# Side-chain variation in a nanobody directed at a DUF2087 domain-containing protein

The target was a DUF2087 domain-containing protein from Streptomycetaceae.

Target sequence: MTTIPRRRARLEQLLTHLAETLFERDRPYTEREVNEALLTVHEDCSALRRHLVDGGLLVRPRDGSSYRRVR

Starting nanobody (VHH), numbered sequentially along the chain: EVQLLESGGGEVQPGGSLRLSCAASGFTVSEATMSWYRQAPGKQREWVSVIKPGGSTRYAESVKGRFTISRDNAKNTLYLQMSSLRAEDTAVYYCTSILEGYGRLEDLLPYWGQGTLVTVKP

The two are predicted to dock like this:
Amino acid sequence: MTTIPRRRARLEQLLTHLAETLFERDRPYTEREVNEALLTVHEDCSALRRHLVDGGLLVRPRDGSSYRRVR
Amino acid sequence: EVQLLESGGGEVQPGGSLRLSCAASGFTVSEATMSWYRQAPGKQREWVSVIKPGGSTRYAESVKGRFTISRDNAKNTLYLQMSSLRAEDTAVYYCTSILEGYGRLEDLLPYWGQGTLVTVKP
């Protein structure tokens, strides 16, 4: 990434848009359900899922395997 | 070239109905995640509804039961049927799409239309 602030801002906007359109807030999802939703927009659903978690849009509780949209 | 062209906005009385259209070119609507957003004067843009490639739909709580998202694949067009309109539904409504992408994730950009104004008059 050669223009980090602008590209990072665009990625964050994309990830926010995806969270809003693909997932209901505070509903538990299995990893399979998350992957199926993400595959509708990108073939590398694992990378997209990681970005959503790293960005704080999805959380995976330490003692569980479910994902939850928190923002 | 991808284009999204909204139409169907206008003035309507409370309790009235409108159908918004979003004509798409450059991609197939049934293969994309298609959404409606709206922005009221002085407020942040708000997600309204989505239809996924498989046909499943979801709605914001504020419009659930009053709005219906749909598509006509033969016309490559997305619709939002709005019923029981209220003053708080006054906004510019935007059609958006996210196309399935390949390559780097940061190169995946959503597409937006220019918007169509809906005004619910007293």

All structures and binding outcomes described here were computed by a structure prediction model, and none was measured.

## 1. E100K

The first variant replaced Glu100 in CDR3 with lysine. The glutamate had no assignable contacts, because the starting nanobody could not be placed reliably on the target. Predicted binding was far stronger, and this variant became the parent, the design on which further mutations were made and judged. Lys100 hydrogen-bonded to the backbone of target Leu39 and lay along Thr40, Val41, His42 and Glu43. Removing a negative charge near Glu43 probably helped, as may lysine's longer hydrocarbon stem.

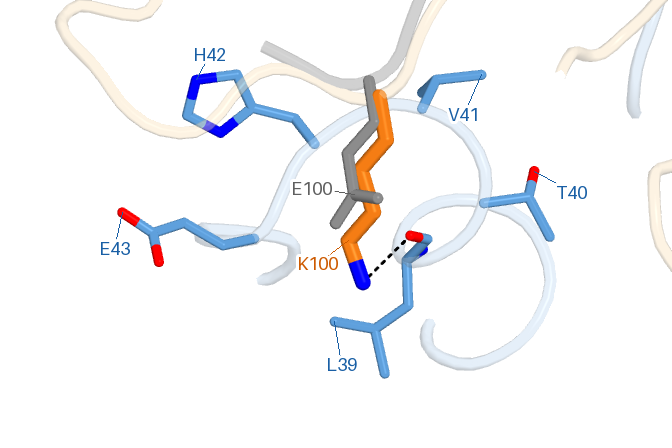
E100K with target Leu39 to Glu43, showing the old side chain in gray, the new one in orange and target residues in blue. The close-ups each come from a single predicted structure, whose polar contacts are dashed; only those that persist from model to model count as bonds in the text.

## 2. I98M

Ile98 in CDR3, which rested against target His17 and Val41, was changed to methionine. The variant performed about as well as the parent in silico and was not kept. Met98 still met Val41 but exchanged His17 for Leu18, while binder Pro110 lost contact with target Leu14. One nonpolar packing arrangement apparently substituted for another.

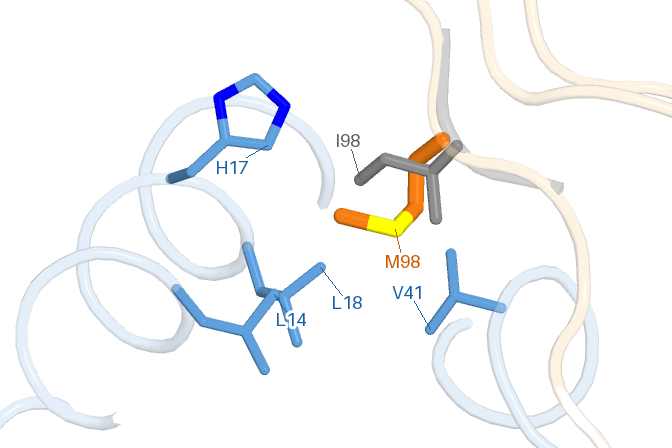
I98M with target Leu14, His17, Leu18 and Val41.

## 3. L105I

CDR3 residue Leu105 contacted target His42, Ala47 and Leu48 before its mutation to isoleucine. The result was expected to be a stronger binder and became the parent. Ile105 retained those neighbors and also reached His51, although binder Tyr37 and Lys100 lost their packing against target Thr21 and Thr40, respectively. Branching closer to the backbone may have suited this helical surface, but the added contact was not necessarily the cause.

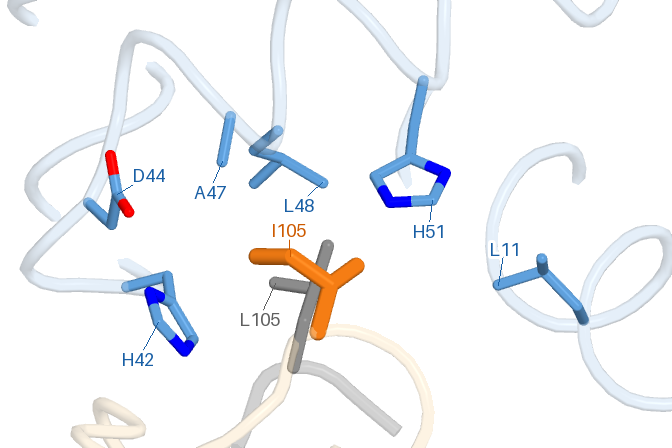
L105I among target residues including His42, Ala47, Leu48 and His51.

## 4. K100Q

Glutamine was substituted for Lys100, which bonded to the backbone of target Leu39 and touched Val41, His42 and Glu43. Predicted binding was far weaker, so lysine stayed. Gln100 preserved the hydrogen bond and contacted Thr40 and Val41, but no longer His42 or Glu43. The bond was evidently insufficient, and a polar amide on a shorter stem may have covered this segment poorly.

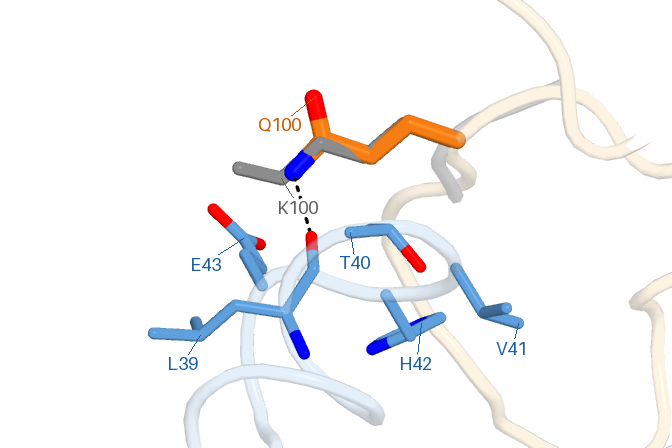
K100Q beside target Leu39, Thr40, Val41, His42 and Glu43.

## 5. S35M

Ser35 in CDR1, which only grazed target Thr21, was mutated to methionine. This variant underperformed by a wide margin in silico and was discarded. Met35 pressed against target His17 and Thr21, and binder Ile98 gained contact with target Leu18. More contact thus brought no benefit, possibly because the larger side chain disturbed how the target helix sat against the nanobody.

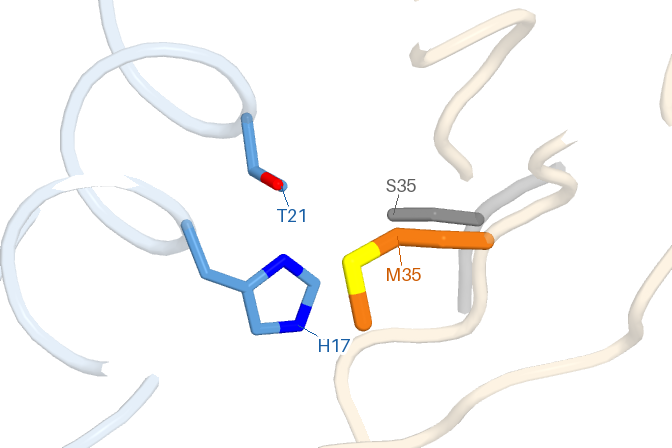
S35M facing target His17 and Thr21.

## 6. P53N

In CDR2, Pro53 lay against target Thr40 and was exchanged for asparagine. Predicted binding was essentially unchanged, and the parent was retained. Asn53 touched the same threonine, suggesting that this contact did not depend on proline's rigid, nonpolar ring.

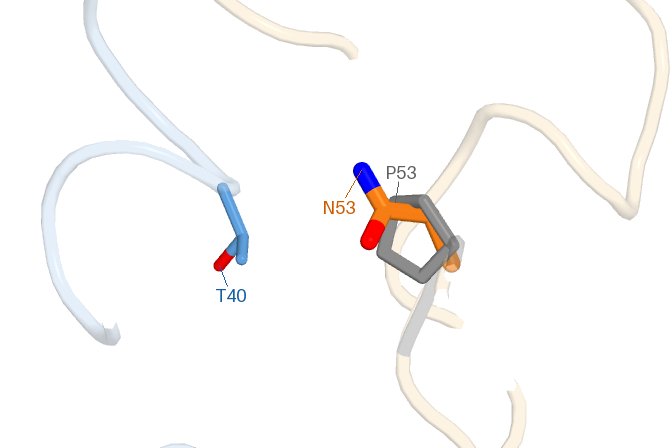
P53N next to target Thr40.

## 7. K100L

Leucine took the place of Lys100, with its hydrogen bond to target Leu39 and its packing along Val41, His42 and Glu43. The variant was expected to bind about as well as the parent and was not carried forward. Leu100 lost the bond and the Glu43 contact but still covered Val41 and His42, and binder Ile98 gained target Leu18. Nonpolar packing therefore seemed able to serve here without a positive charge.

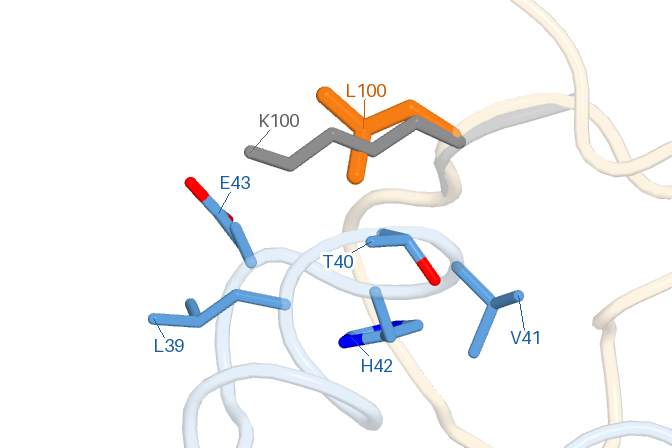
K100L alongside the target segment from Leu39 to Glu43.

## 8. T33V and I105A

This variant changed Thr33 in CDR1 to valine and Ile105 in CDR3 to alanine. The threonine had lightly brushed target Thr21, Thr40 and Val41, while the isoleucine contacted target His42, Ala47, Leu48 and His51. The double mutant outperformed the parent in silico and replaced it.

Val33 settled against Val41, and Ala105 kept only Leu48. Binder Tyr37 gained packing with target Glu20 and binder Leu108 with Val41, whereas binder Val50 drew back from Thr21. Exchanging threonine's hydroxyl for a methyl plausibly suited the nonpolar Val41, and alanine may have let CDR3 reseat itself. Neither mutation was tested alone, so the gain could not be assigned to either.

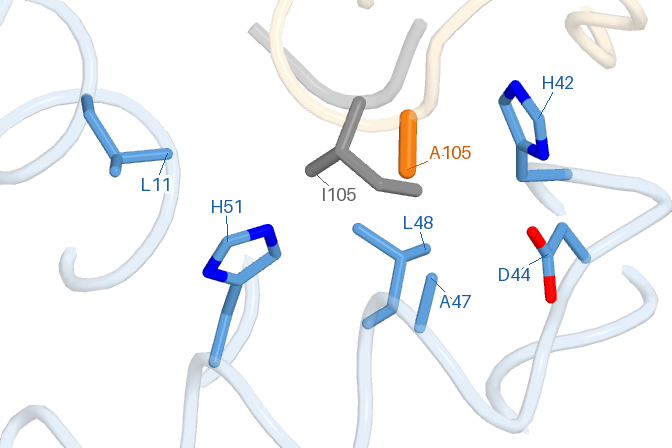
I105A with target residues including His42, Ala47, Leu48 and His51.

## 9. P53L

Pro53, which had no persistent target contact in the new parent, was mutated to leucine. Predicted binding stayed about level, and proline was kept. Leu53 only skimmed target Thr40. Hydrogen bonds appeared from binder Lys52 to the backbone of target Leu22 and from the backbone of binder Gly103 to target Glu43, while binder Trp47 lost target Thr21. Position 53 seemed too peripheral for extra nonpolar surface to matter.

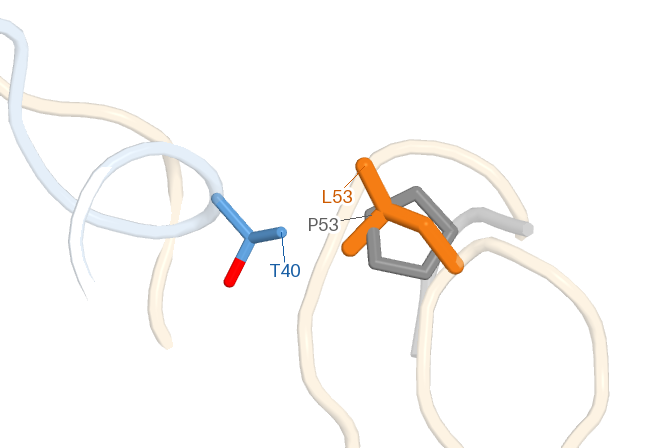
P53L near target Thr40.

## 10. L108Y

Leu108 in CDR3 nestled among target Leu14, Leu18, Val41 and His42, and was replaced by tyrosine. The variant was expected to be a much weaker binder and was dropped. Tyr108 made only glancing contact with Leu14 and His42, and binder Arg104 came near the likewise positive target Arg7. The larger, hydroxyl-bearing ring probably did not fit this hydrophobic patch, and new contacts from binder Val50 and Thr96 did not compensate.

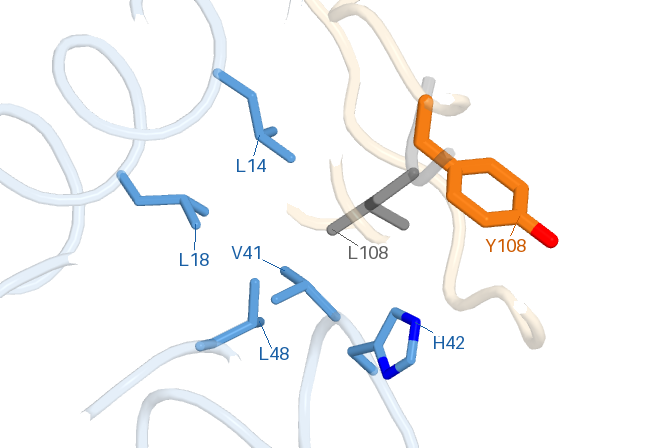
L108Y amid target Leu14, Leu18, Val41, His42 and Leu48.

## 11. S35R

Arginine was introduced at Ser35, still in marginal contact with target Thr21. Predicted binding was much weaker, leaving the parent in place. Arg35 hydrogen-bonded to Thr21 and leaned on it, but binder Tyr37, Trp47 and Ile98 lost packing with target Glu20, Thr21 and His17, respectively. As with methionine, the likeliest explanation was a lack of room for a long side chain.

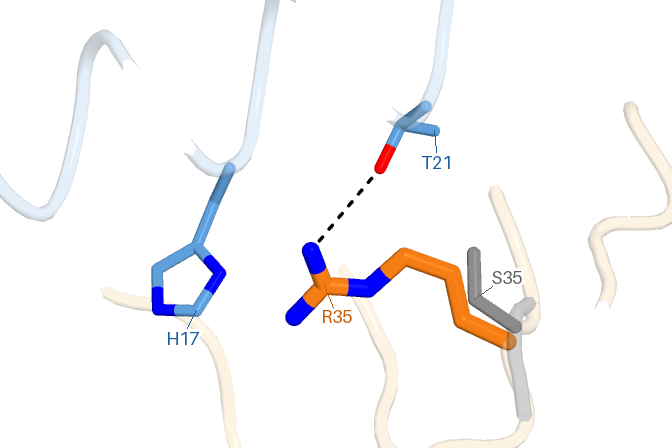
S35R opposite target His17 and Thr21.

## 12. L99V and G103I

Within CDR3, Leu99 became valine and Gly103 became isoleucine. The leucine had scarcely reached target Val41, and the glycine backbone had hydrogen-bonded to target His42. The pair underperformed in silico and was not retained. Both positions kept their contacts, but binder Gly101 lost its backbone bonds to target Val41 and Glu43, and binder Tyr37 its bond to target His17, despite some added packing elsewhere. The loop may have been distorted, although either mutation could have been responsible.

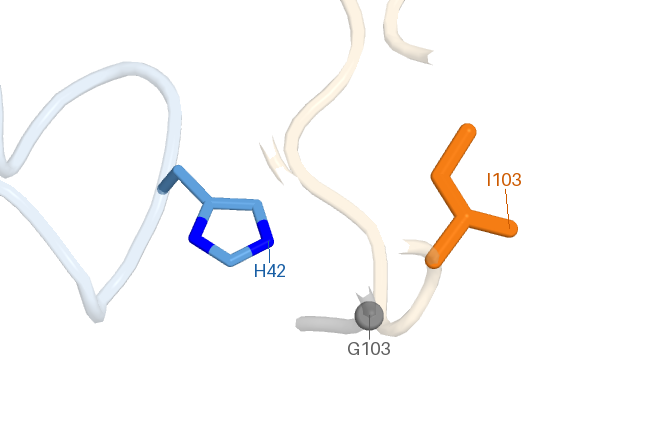
G103I beside target His42.

## 13. K52N

Lys52 in CDR2, a neighbor of target Leu22, was shortened to asparagine. There was little change in predicted binding, and the parent stood. Asn52 made no lasting contact, and binder Arg104 again approached target Arg7. The packing against Leu22 appeared dispensable, and proximity of the arginines did not seem decisive by itself.

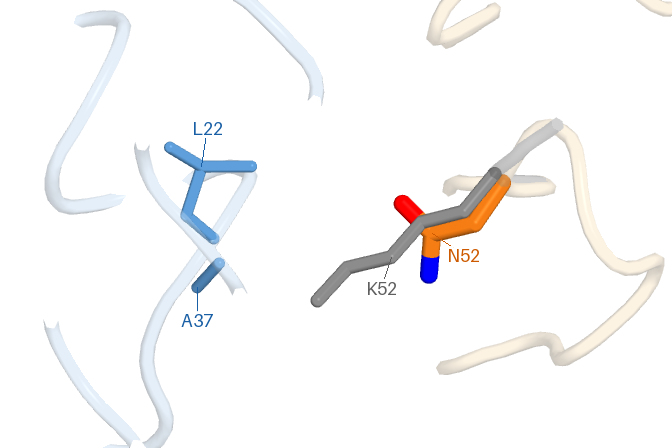
K52N with target Leu22 and Ala37.

## 14. K100D

Lys100, now bonded to the backbone of target Leu39 and lying over Val41 and His42, was mutated to aspartate. The variant greatly underperformed the parent in silico and was set aside. Asp100 kept only Val41. Target Glu43 lost its backbone bond with binder Gly101 and its contact with binder Tyr102. A short carboxylate side chain offers little nonpolar surface, and it may also have repelled Glu43.

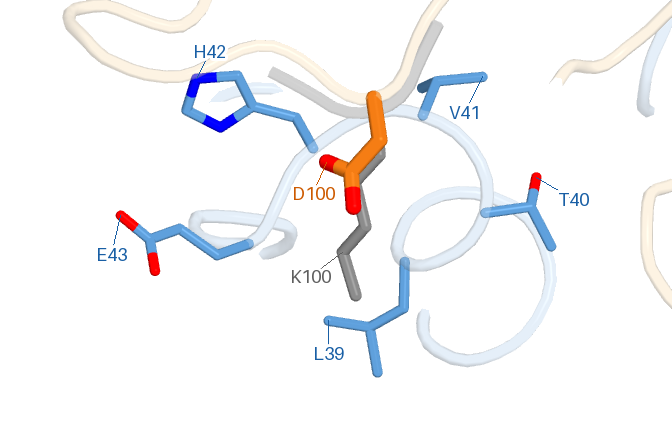
K100D with target residues Leu39 through Glu43.

## 15. G101E

Gly101 in CDR3, whose backbone paired with that of target Val41 and Glu43, was changed to glutamate. This was expected to be a weaker binder, so glycine remained. Glu101 maintained the pairing, while binder Lys100 gained target Thr40 and binder Leu108 lost target His42. These shifts did not clearly explain the result; backbone strain or an acid near Glu43 were possible causes.

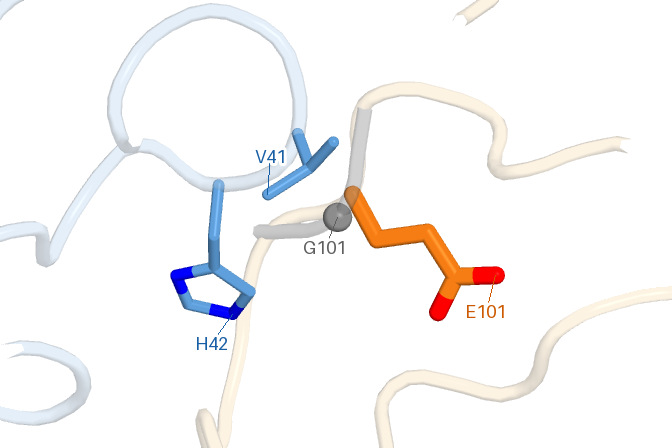
G101E next to target Val41 and His42.

## 16. V50S

Serine replaced Val50, a CDR2 residue in faint contact with target Thr21. The variant roughly matched the parent in silico and was not adopted. Ser50 touched Thr21 just as lightly. Binder Arg58 formed a salt bridge with target Glu24, and binder Leu108 lost target His42. These changes either offset each other or mattered little.

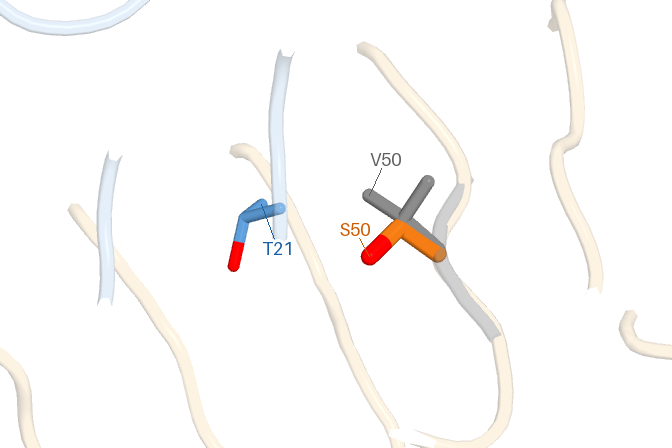
V50S near target Thr21.

## 17. K100F

Phenylalanine was placed at position 100, where lysine bonded to target Leu39 and covered Val41 and His42. Predicted binding was comparable to the parent's, and lysine was retained. Phe100 lacked the hydrogen bond but spread across the target from Leu39 to Glu43, and the backbones of binder Gly103 and Arg104 gained bonds to target Glu43 and His42, respectively. Like leucine, the ring apparently supplied enough nonpolar surface to stand in for lysine.

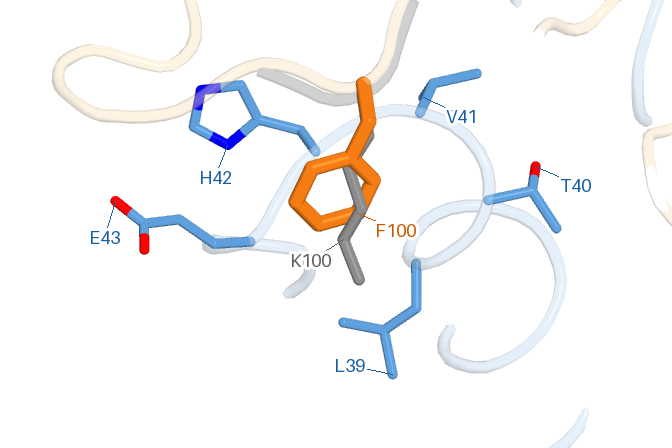
K100F against target Leu39, Thr40, Val41, His42 and Glu43.

## 18. L99N and G103E

Leu99, at the fringe of target Val41, was mutated to asparagine, and Gly103, backbone-bonded to target His42, to glutamate. Predicted binding was weaker, and the pair was rejected. Those local contacts survived, and some packing was gained elsewhere. However, target Glu43 lost its bond to binder Gly101 and its contact with binder Tyr102, and binder Tyr37 lost its bond to target His17. The resemblance to variant 12 suggested a sensitive loop conformation, again without isolating either position.

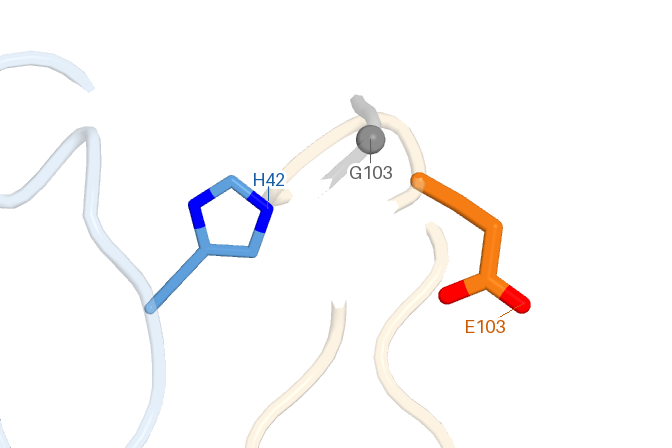
G103E adjacent to target His42.

## The resulting design and the preferences of the target

The best design overall was variant 8, which differed from the start by T33V, E100K and L105A. Its interface was modelled with confidence, and it was expected to be a far stronger binder than the starting nanobody.

Final sequence: EVQLLESGGGEVQPGGSLRLSCAASGFTVSEAVMSWYRQAPGKQREWVSVIKPGGSTRYAESVKGRFTISRDNAKNTLYLQMSSLRAEDTAVYYCTSILKGYGRAEDLLPYWGQGTLVTVKP

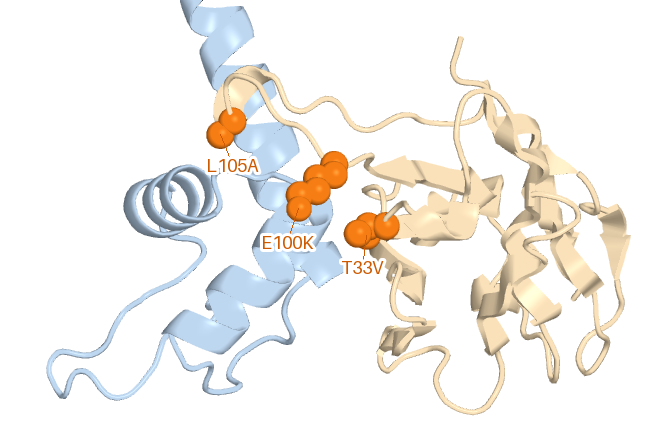
The whole final complex, with the target in pale blue, the binder in pale orange and side chains that differ from the start as orange spheres.

The predictions favored an interface carried mainly by CDR3, wrapped around target Val41, His42 and Glu43. Binder position 100 needed substantial nonpolar surface: lysine, leucine and phenylalanine all reached His42, whereas glutamine and the acidic residues fared poorly. Glycine was preferred at 101, where the backbones paired, and leucine at 108, against target Leu14, Leu18 and Val41. Position 98 accepted isoleucine or methionine, and Val33 and Ala105 were favored as a pair.

A second contact area joined framework Tyr37 and Trp47 and CDR2 Arg58 to the target stretch from His17 to Glu24, while binder Glu106 hydrogen-bonded to target His51. These residues were never varied, so their requirements remained untested. Binder positions 50, 52 and 53 tolerated the substitutions tried.

The predictions disfavored long side chains at 35, tyrosine at 108, acids at 100 or 101, and joint replacement of Leu99 and Gly103. Overall, they favored closely fitting nonpolar side chains and undisturbed backbone pairing over added bulk, even when that bulk made new contacts.